Interviewer: The target is regulator of microtubule dynamics protein 1 from Oomycota, possibly a single domain of it: MESANAVKAEELYNDNSYDRRTLLADLREMYTANPEDVGVMWRLTRCAYDVSNLKSTSADEKKELIYYARDVIQKAIDTTQDIAQVHNWFGIILSSIGDYEGSKVSIANSYTIKGHWEKSVELDPNNPTTYHLLGRWCMSISDLSWLERKAAAVLFGTPPESSYDEALGFLMKSENLSPGTWKKNMLLIAQVYYKMKNWAASKEWTEKAIAVPIENESDQIAHEEATALLKKF

The starting nanobody is: QLQLVESGGGLVQAGGSLRLSCTASGSTIIMGWFRQGPGKEREFVASIIALKGTWYYVDSVKGRFTISRDNAKNTLYLQMNSLKSEDTAVYYCAAVELYRYRLYEHWGKGTRVTVSS

Modelled complex:
């Protein structure tokens, strides 16, 4: 059973009119008041991540928020392994850390990230978000060029393997659990088909992604990317 | 940013030879040649791994093409012998560098090879 603070934070998160920086401050206060509340910890991590990606957030503040989120989610994962959202957010933040720490760290983290998102599926097999994350993981691994894989193997160790077919399987699972609702996920399906040179399917899913209404900043970004992709047909 | 400059392309009759060069403005981990023929997708031709001295070739060029590198000049070579009309393509140099602990892939602008019958 979640705490009253965790329940309140979730209600505010689902209110698109509630300011994200205000919610971040609220969650920091809740965390200070009870630093053992895991439900607050992963929601604080989620909110810090969302604020880090706002257009108003400078590169320096983004880095500070990501490392703050890392410290919070690390405490959550050290406290329990039984909550799917803790595994999801641990993997999301670890992926973001790779942007600051270089290719060796990113490659090592890629194995760890997959393990956590697979555990999350085991704990909560009907969450479309987790399958979206695994699909993005597969895309990122498959995007590594032959030259990049050879260079990485020489210097750091063998990167994990995946395929665009595997990416598509996960992204479609996410779509099928909540059809027609997630613009970014539909855009990624279109991008995977594009990488596979299935131009007809890529165009179809690009058009589907564009048709989803824009409800937030993330949707606006995905809409612009889908519009750009449509021009390639 | 690492720069790659190809040269050595041109028009040659079938059975002839050309030598392509690619000069890198800095150190690389791996360099290679790719090509794109008319109406075709870009394909791998040959590569060399500097640290191991290991080379790879696509089957269609084995025995006819030789990849090599002059480390002092940061220059990659592709010696192309017994050229066939199907070797007609724009040839691209590609490389991966390590800079500040991150891998970066770079491409040259290409050099055109035309093999006439």
């Amino acid at each position: 059973m979640e705490s009253a603070n965790a329940v309140k934070a979730e209600e505010l998160y689902n209110d698109n009119s509630y300011d994200r920086r205000t919610l971040l401050a609220d969650l920091r206060e809740m965390y200070t008041a009870n630093p053992e509340d895991v439900g607050v910890m992963w929601r604080l991590t989620r909110c810090a991540y969302d604020v880090s990606n706002l257009k108003s957030t400078s590169a320096d503040e983004k880095k500070e928020l990501i490392y703050y989120a890392r410290d919070v989610i690390q405490k959550a994962i050290d406290t329990t392994q039984d909550i799917a959202q803790v595994h999801n957010w641990f993997g999301i933040i670890l992926s973001s850390i790779g942007d600051y720490e270089g290719s060796k760290v990113s490659i090592a983290n890629s194995y760890t990230i997959k393990g956590h998102w697979e555990k999350s599926v085991e704990l909560d097999p009907n969450n479309p978000t987790t399958y979206h994350l695994l699909g993005r993981w597969c895309m990122s691994i498959s995007d590594l060029s032959w030259l990049e894989r050879k260079a990485a193997a020489v210097l750091f160790g063998t990167p994990p393997e995946s395929s665009y077919d595997e990416a598509l399987g996960f992204l479609m699972k996410s779509e099928n659990l909540s059809p027609g609702t997630w613009k970014k996920n539909m855009l990624l399906i279109a991008q995977v088909y594009y990488k596979m040179k299935n131009w007809a399917a890529s165009k179809e899913w690009t058009e589907k992604a564009i048709a989803v209404p824009i409800e937030n900043e993330s949707d606006q970004i995905a809409h612009e990317e889908a519009t750009a992709l449509l021009k390639k047909f | 940013q690492l720069q790659l400059v190809e040269s050595g392309g041109g028009l040659v009759q079938a059975g002839g030879s050309l030598r392509l060069s690619c000069t890198a403005s800095g150190s690389t981990i791996i360099m290679g040649w790719f090509r794109q023929g008319p109406g075709k997708e870009r394909e791998f031709v040959a590569s060399i791994i500097a640290l191991k001295g290991t080379w790879y070739y696509v089957d269609s060029v084995k025995g006819r093409f030789t990849i090599s590198r002059d480390n002092a000049k940061n220059t990659l070579y592709l010696q192309m012998n017994s050229l066939k009309s199907e070797d007609t393509a724009v040839y691209y140099c590609a490389a991966v560098e390590l800079y500040r602990y991150r891998l970066y892939e770079h491409w040259g602008k290409g050099t055109r090879v035309t093999v006439s019958s």

Where do they meet?

Designer: Mainly along a helical stretch of the target from Trp146 to Phe156, largely hydrophobic but including Glu148 and Lys150. Target residues Gly98 to Lys104 and the loop residues Ser145 and Lys197 complete the site. Numbering runs sequentially along each chain, with no antibody scheme. The structures and all effects on binding are a prediction model's presumably sensible guesses, and nothing is measured.

Interviewer: What happens with Lys52Ser in the binder's CDR2, together with Tyr101Lys in CDR3?

Designer: Predicted affinity rises sharply, and this mutant becomes the current lead. Binder position 52 has no stable target contact before or after, and position 101 keeps its backbone hydrogen bond to the backbone of target Ser103. The contacts don't explain the gain, and neither mutation can be credited alone.

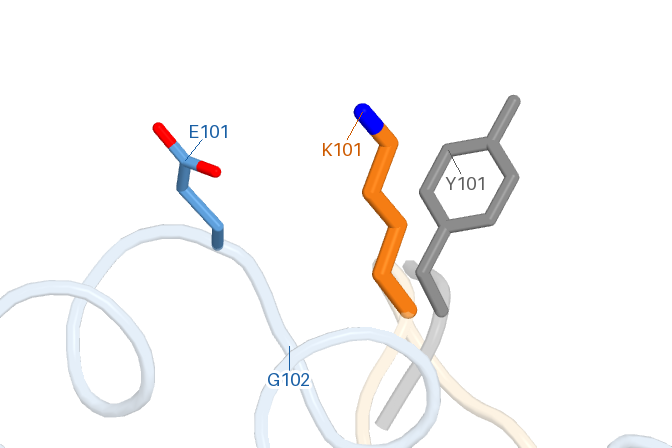
Tyr101Lys, with the old side chain in gray, the new one in orange, and target Glu101 and Gly102 in blue. Here and below, any dashes link polar atoms that lie close in one sampled model; the text counts only contacts that most of the models share.

Interviewer: How about Leu103Asp with Glu105Ser, both in CDR3?

Designer: The pair is predicted to destabilize the complex severely. In the current lead, binder Leu103 lies against target Ser103, Ala151, Ala152 and Phe156, while binder Glu105 hydrogen-bonds to target Ser145. The mutant can't be placed reliably. Burying a charge in that mostly nonpolar patch is a plausible cause, though shortening residue 105 may contribute.

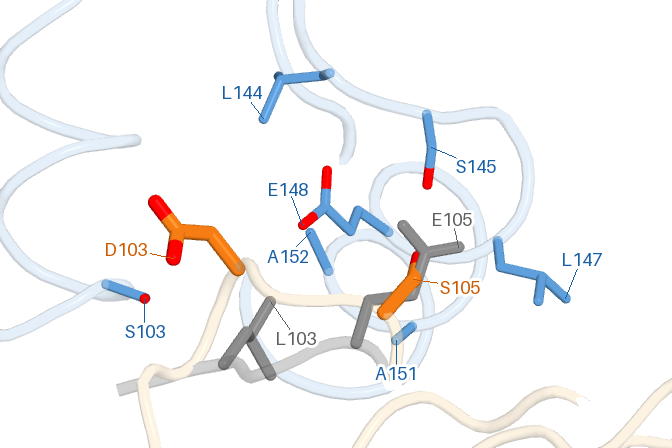
Leu103Asp and Glu105Ser laid onto the earlier pose, with target Ser103, Ser145, Glu148, Ala151 and Ala152.

Interviewer: And Leu51Ser, in CDR2?

Designer: Predicted affinity rises, so the current lead now carries it alongside Lys52Ser and Tyr101Lys. The leucine has no lasting contact with the target, and the serine only grazes target Val154. A small polar residue may suit a spot where leucine finds no partner, but the contacts say little.

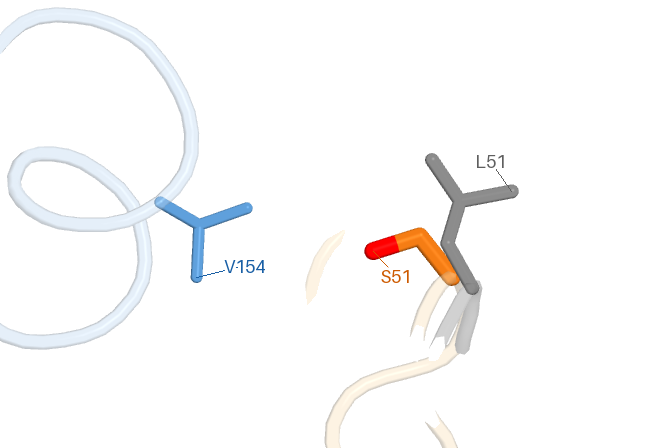
Leu51Ser beside target Val154.

Interviewer: What do Lys101Leu and Arg102Leu do in CDR3?

Designer: Predicted affinity falls steeply. Binder position 101 keeps its backbone bond. Binder Arg102, however, rests on target Asp99 and hydrogen-bonds to its backbone, whereas leucine simply sits against target Gly102. A leucine side chain can't donate a hydrogen bond, which may account for part of the loss.

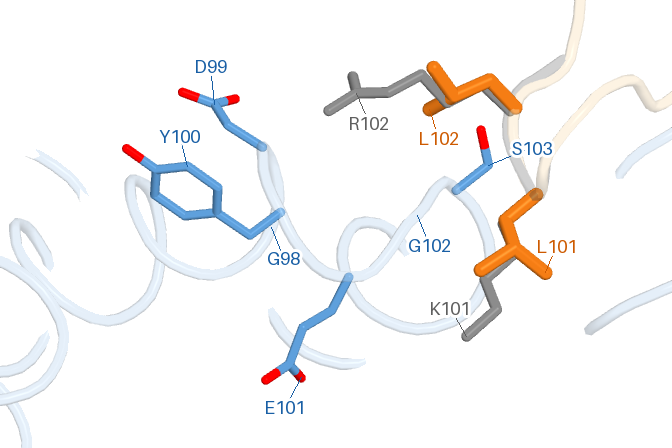
Lys101Leu and Arg102Leu with target Gly98 through Ser103.

Interviewer: What about Ala94Glu, at the base of CDR3?

Designer: It is predicted to destabilize the complex greatly. Alanine just brushes target Leu147, and glutamate presses against it, presumably bringing a charge into greasy surroundings. Elsewhere, binder Ile29 loses its contact with target Val154, and binder Ser47 with target Trp146, suggesting that the interface shifts.

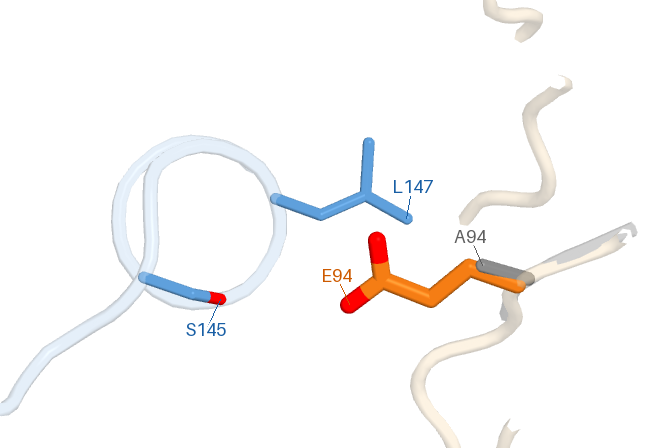
Ala94Glu with target Ser145 and Leu147.

Interviewer: And Ala94Phe at the same position?

Designer: Predicted affinity again drops a long way. The light contact with target Leu147 gives way to a complex with no dependable arrangement. Since an acidic and an aromatic replacement both fare badly, I infer that space is limited here. Alanine stays.

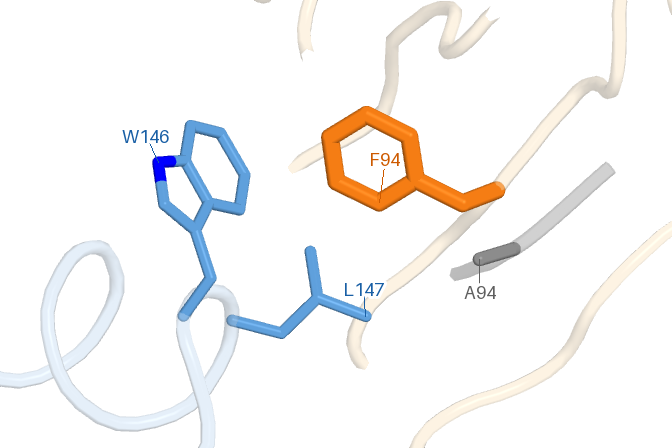
Ala94Phe with target Trp146 and Leu147.

Interviewer: How does Ile49Val, in CDR2, fare?

Designer: Predicted affinity is essentially unchanged, so the current lead keeps isoleucine. Either side chain rests on target Val154, suggesting that the extra carbon is dispensable. Binder Ile30 picks up a contact with target Ala151, while binder Phe34 loses its contact with target Leu147.

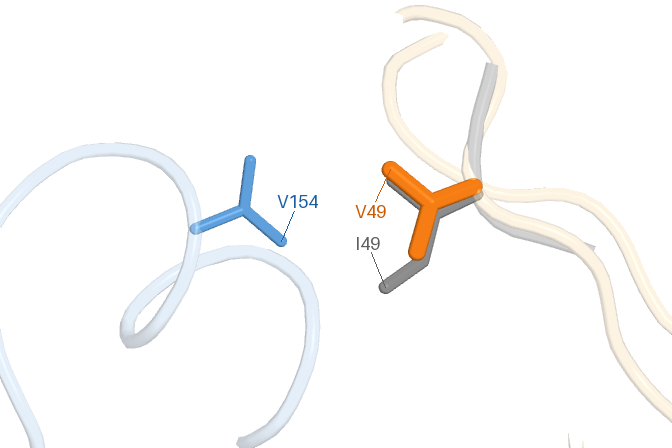
Ile49Val beside target Val154.

Interviewer: What does Val96Trp do in CDR3?

Designer: It is predicted to destabilize the complex strongly. Binder Val96 nestles against target Leu147, Glu148 and Ala151, in the middle of the site. With tryptophan, no convincing binding mode emerges, probably because its double ring can't fit where valine does.

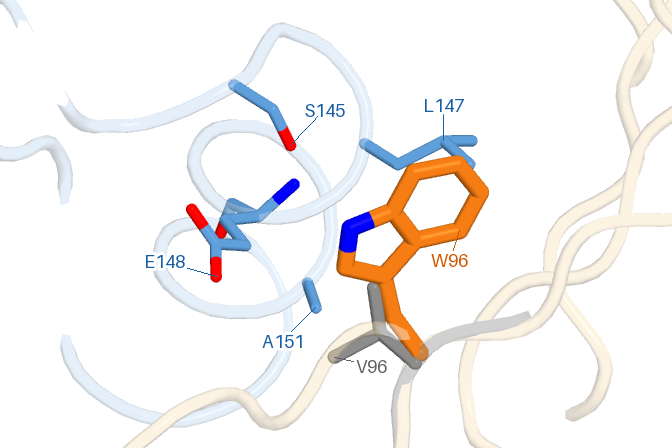
Val96Trp laid onto the earlier pose, with target Ser145, Leu147, Glu148 and Ala151.

Interviewer: And Val96Tyr?

Designer: Here too the fall in predicted affinity is large. Valine's fit against the target helix gives way to an uncertain placement. Tyrosine has a smaller ring system and a hydroxyl, yet it also fares badly, which points to bulk as the shared problem.

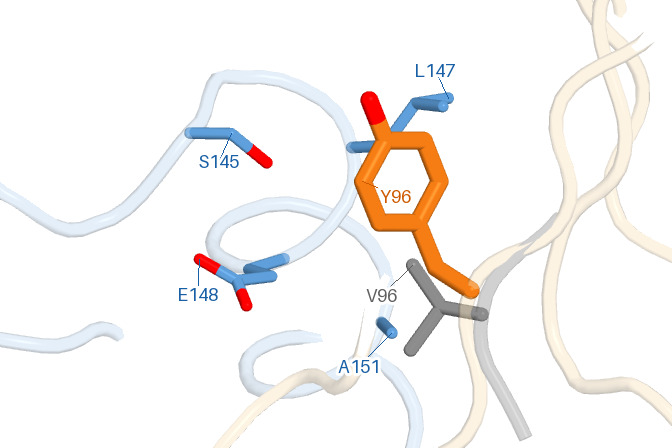
Val96Tyr laid onto the earlier pose, with target Ser145, Leu147, Glu148 and Ala151.

Interviewer: What comes of Arg102Lys?

Designer: Predicted affinity holds about level, and arginine is retained. Lysine preserves the hydrogen bond to the backbone of target Asp99, although it no longer packs against that residue. Taken with the earlier leucine mutant, this suggests that a long, positive hydrogen-bond donor matters more than arginine's exact shape.

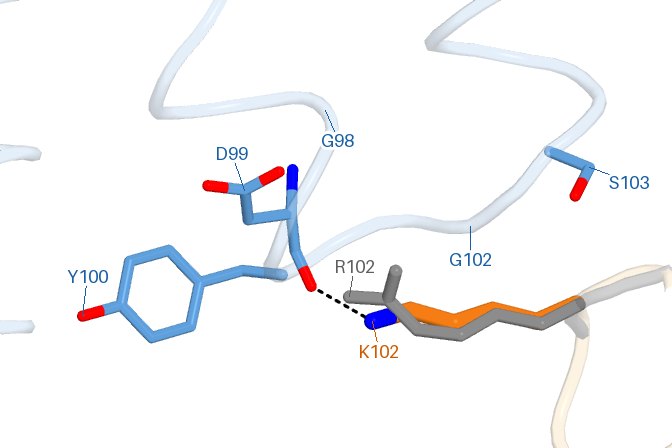
Arg102Lys with target Gly98, Asp99, Tyr100, Gly102 and Ser103.

Interviewer: Suppose Lys101Gly is paired with Glu105Thr?

Designer: Then predicted affinity falls sharply. Glycine keeps the backbone bond to target Ser103. Threonine trades the hydrogen bond to target Ser145 for one to target Glu148 and removes a close pairing of negative charges, while binder Tyr56 loses contact with target Lys150. Relieving repulsion sounds helpful, but the lost contacts or a floppier loop with glycine may outweigh it. The two mutations' effects can't be separated.

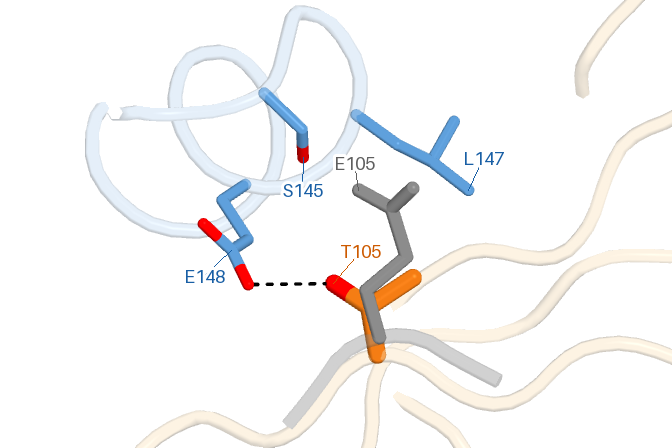
Glu105Thr with target Ser145, Leu147 and Glu148.

Interviewer: And Lys101Leu with Tyr104Asp?

Designer: That combination is predicted to destabilize the complex. The backbone bond at binder position 101 survives, neither residue at 104 engages the target steadily, and binder Ile30 even gains a contact with target Ala151. The contacts leave this result unexplained.

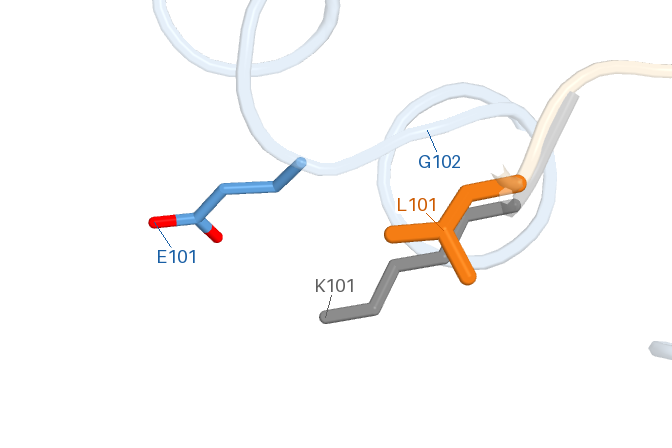
Lys101Leu with target Glu101 and Gly102.

Interviewer: What about Ile30Leu in CDR1 with Ile49Leu in CDR2?

Designer: Predicted affinity falls a great deal. In the current lead, binder Ile30 lies against target Leu147 and Lys150, and binder Ile49 against target Val154. The mutant has no trustworthy docked position. Leucine matches isoleucine in size but branches farther from the backbone, so shape probably matters at one or both positions.

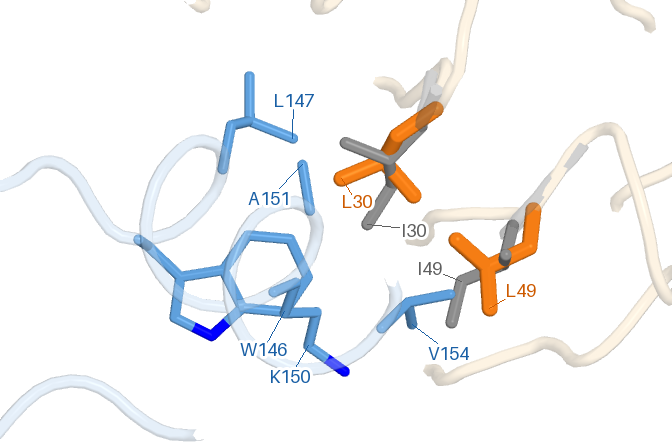
Ile30Leu and Ile49Leu with target Trp146, Leu147, Lys150, Ala151 and Val154.

Interviewer: How does Glu105Tyr do?

Designer: Predicted affinity falls. Tyrosine lies against target Ser145, Leu147 and Glu148 and avoids glutamate's like-charge pairing with Glu148. But the hydrogen bond to Ser145 disappears, as does the contact between binder Ser47 and target Trp146. The threonine mutant also lacks that bond, so it may be worth more than extra packing.

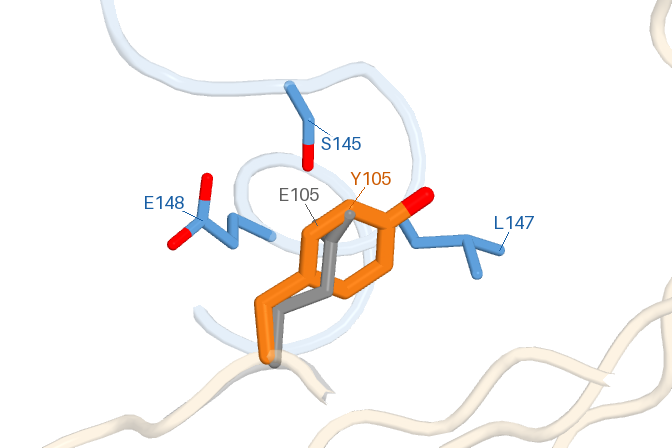
Glu105Tyr with target Ser145, Leu147 and Glu148.

Interviewer: What happens with Ile29Phe, in CDR1?

Designer: It is predicted to destabilize the complex heavily. Binder Ile29 fits against target Ala151, Val154 and Leu155, whereas the phenylalanine mutant can't be positioned with confidence. Both residues are hydrophobic, so the larger, flat ring is the likely difficulty.

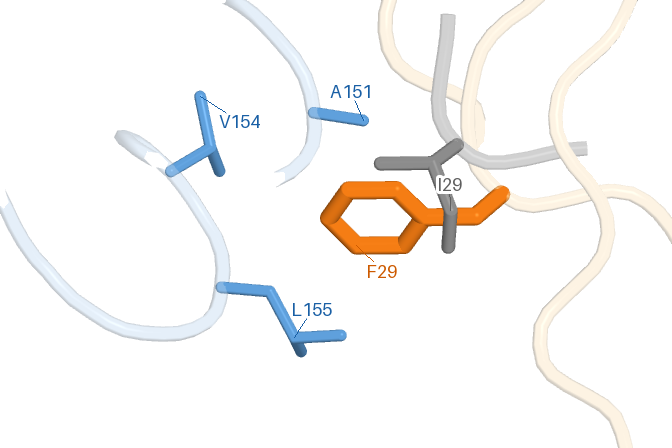
Ile29Phe with target Ala151, Val154 and Leu155.

Interviewer: And Leu98Asn with Leu103Arg, in CDR3?

Designer: Predicted affinity plunges. Binder Leu98 normally covers target Leu155, and binder Leu103 the patch around target Ala152 and Phe156. With polar and charged replacements, the binding geometry is unresolved. Lost hydrophobic packing is a reasonable explanation, though neither mutation is seen alone.

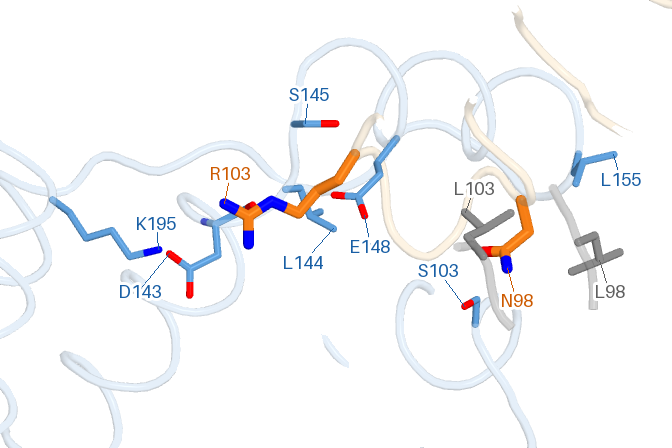
Leu98Asn and Leu103Arg laid onto the earlier pose, with target residues including Ser103, Glu148 and Leu155.

Interviewer: Which design comes out best overall?

Designer: The one carrying Leu51Ser, Lys52Ser and Tyr101Lys. Its predicted affinity is far above that of the start, and its interface is modelled with confidence. Its sequence is: QLQLVESGGGLVQAGGSLRLSCTASGSTIIMGWFRQGPGKEREFVASIIASSGTWYYVDSVKGRFTISRDNAKNTLYLQMNSLKSEDTAVYYCAAVELYRKRLYEHWGKGTRVTVSS

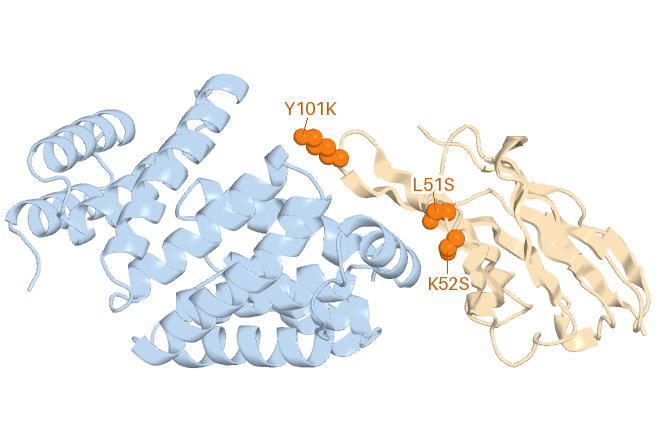
The whole final complex, with the target in pale blue, the binder in pale orange, and the side chains from Leu51Ser, Lys52Ser and Tyr101Lys as orange spheres.

Interviewer: So what does this target want from a binder?

Designer: The predictions favor closely fitting aliphatic side chains against the target's Trp146 to Phe156 stretch: binder Ile29, Ile30, Val96, Leu98 and Leu103, with isoleucine or valine at 49 and a small alanine at 94. Binder Phe44, Ser47 and Tyr56 meet target Trp146, binder Phe34 meets target Leu147, and binder Glu41 forms a salt bridge with target Lys197, though no mutant tests these positions.

Around that core, they favor hydrogen bonds from the binder's backbone at 101 and 103 to target Ser103, from arginine or lysine at 102 to the backbone of target Asp99, and from binder Glu105 to target Ser145. Serine is preferred to leucine at binder position 51, and Ser52 with Lys101 is favored as a pair.

They argue against aromatic rings at binder positions 29, 94 and 96, glutamate at 94, and tyrosine at 105. With less certainty, because the mutations come in pairs, they also discourage polar or charged replacements for Leu98 and Leu103, leucine or glycine at 101, leucine at 102, and exchanging both Ile30 and Ile49 for leucine.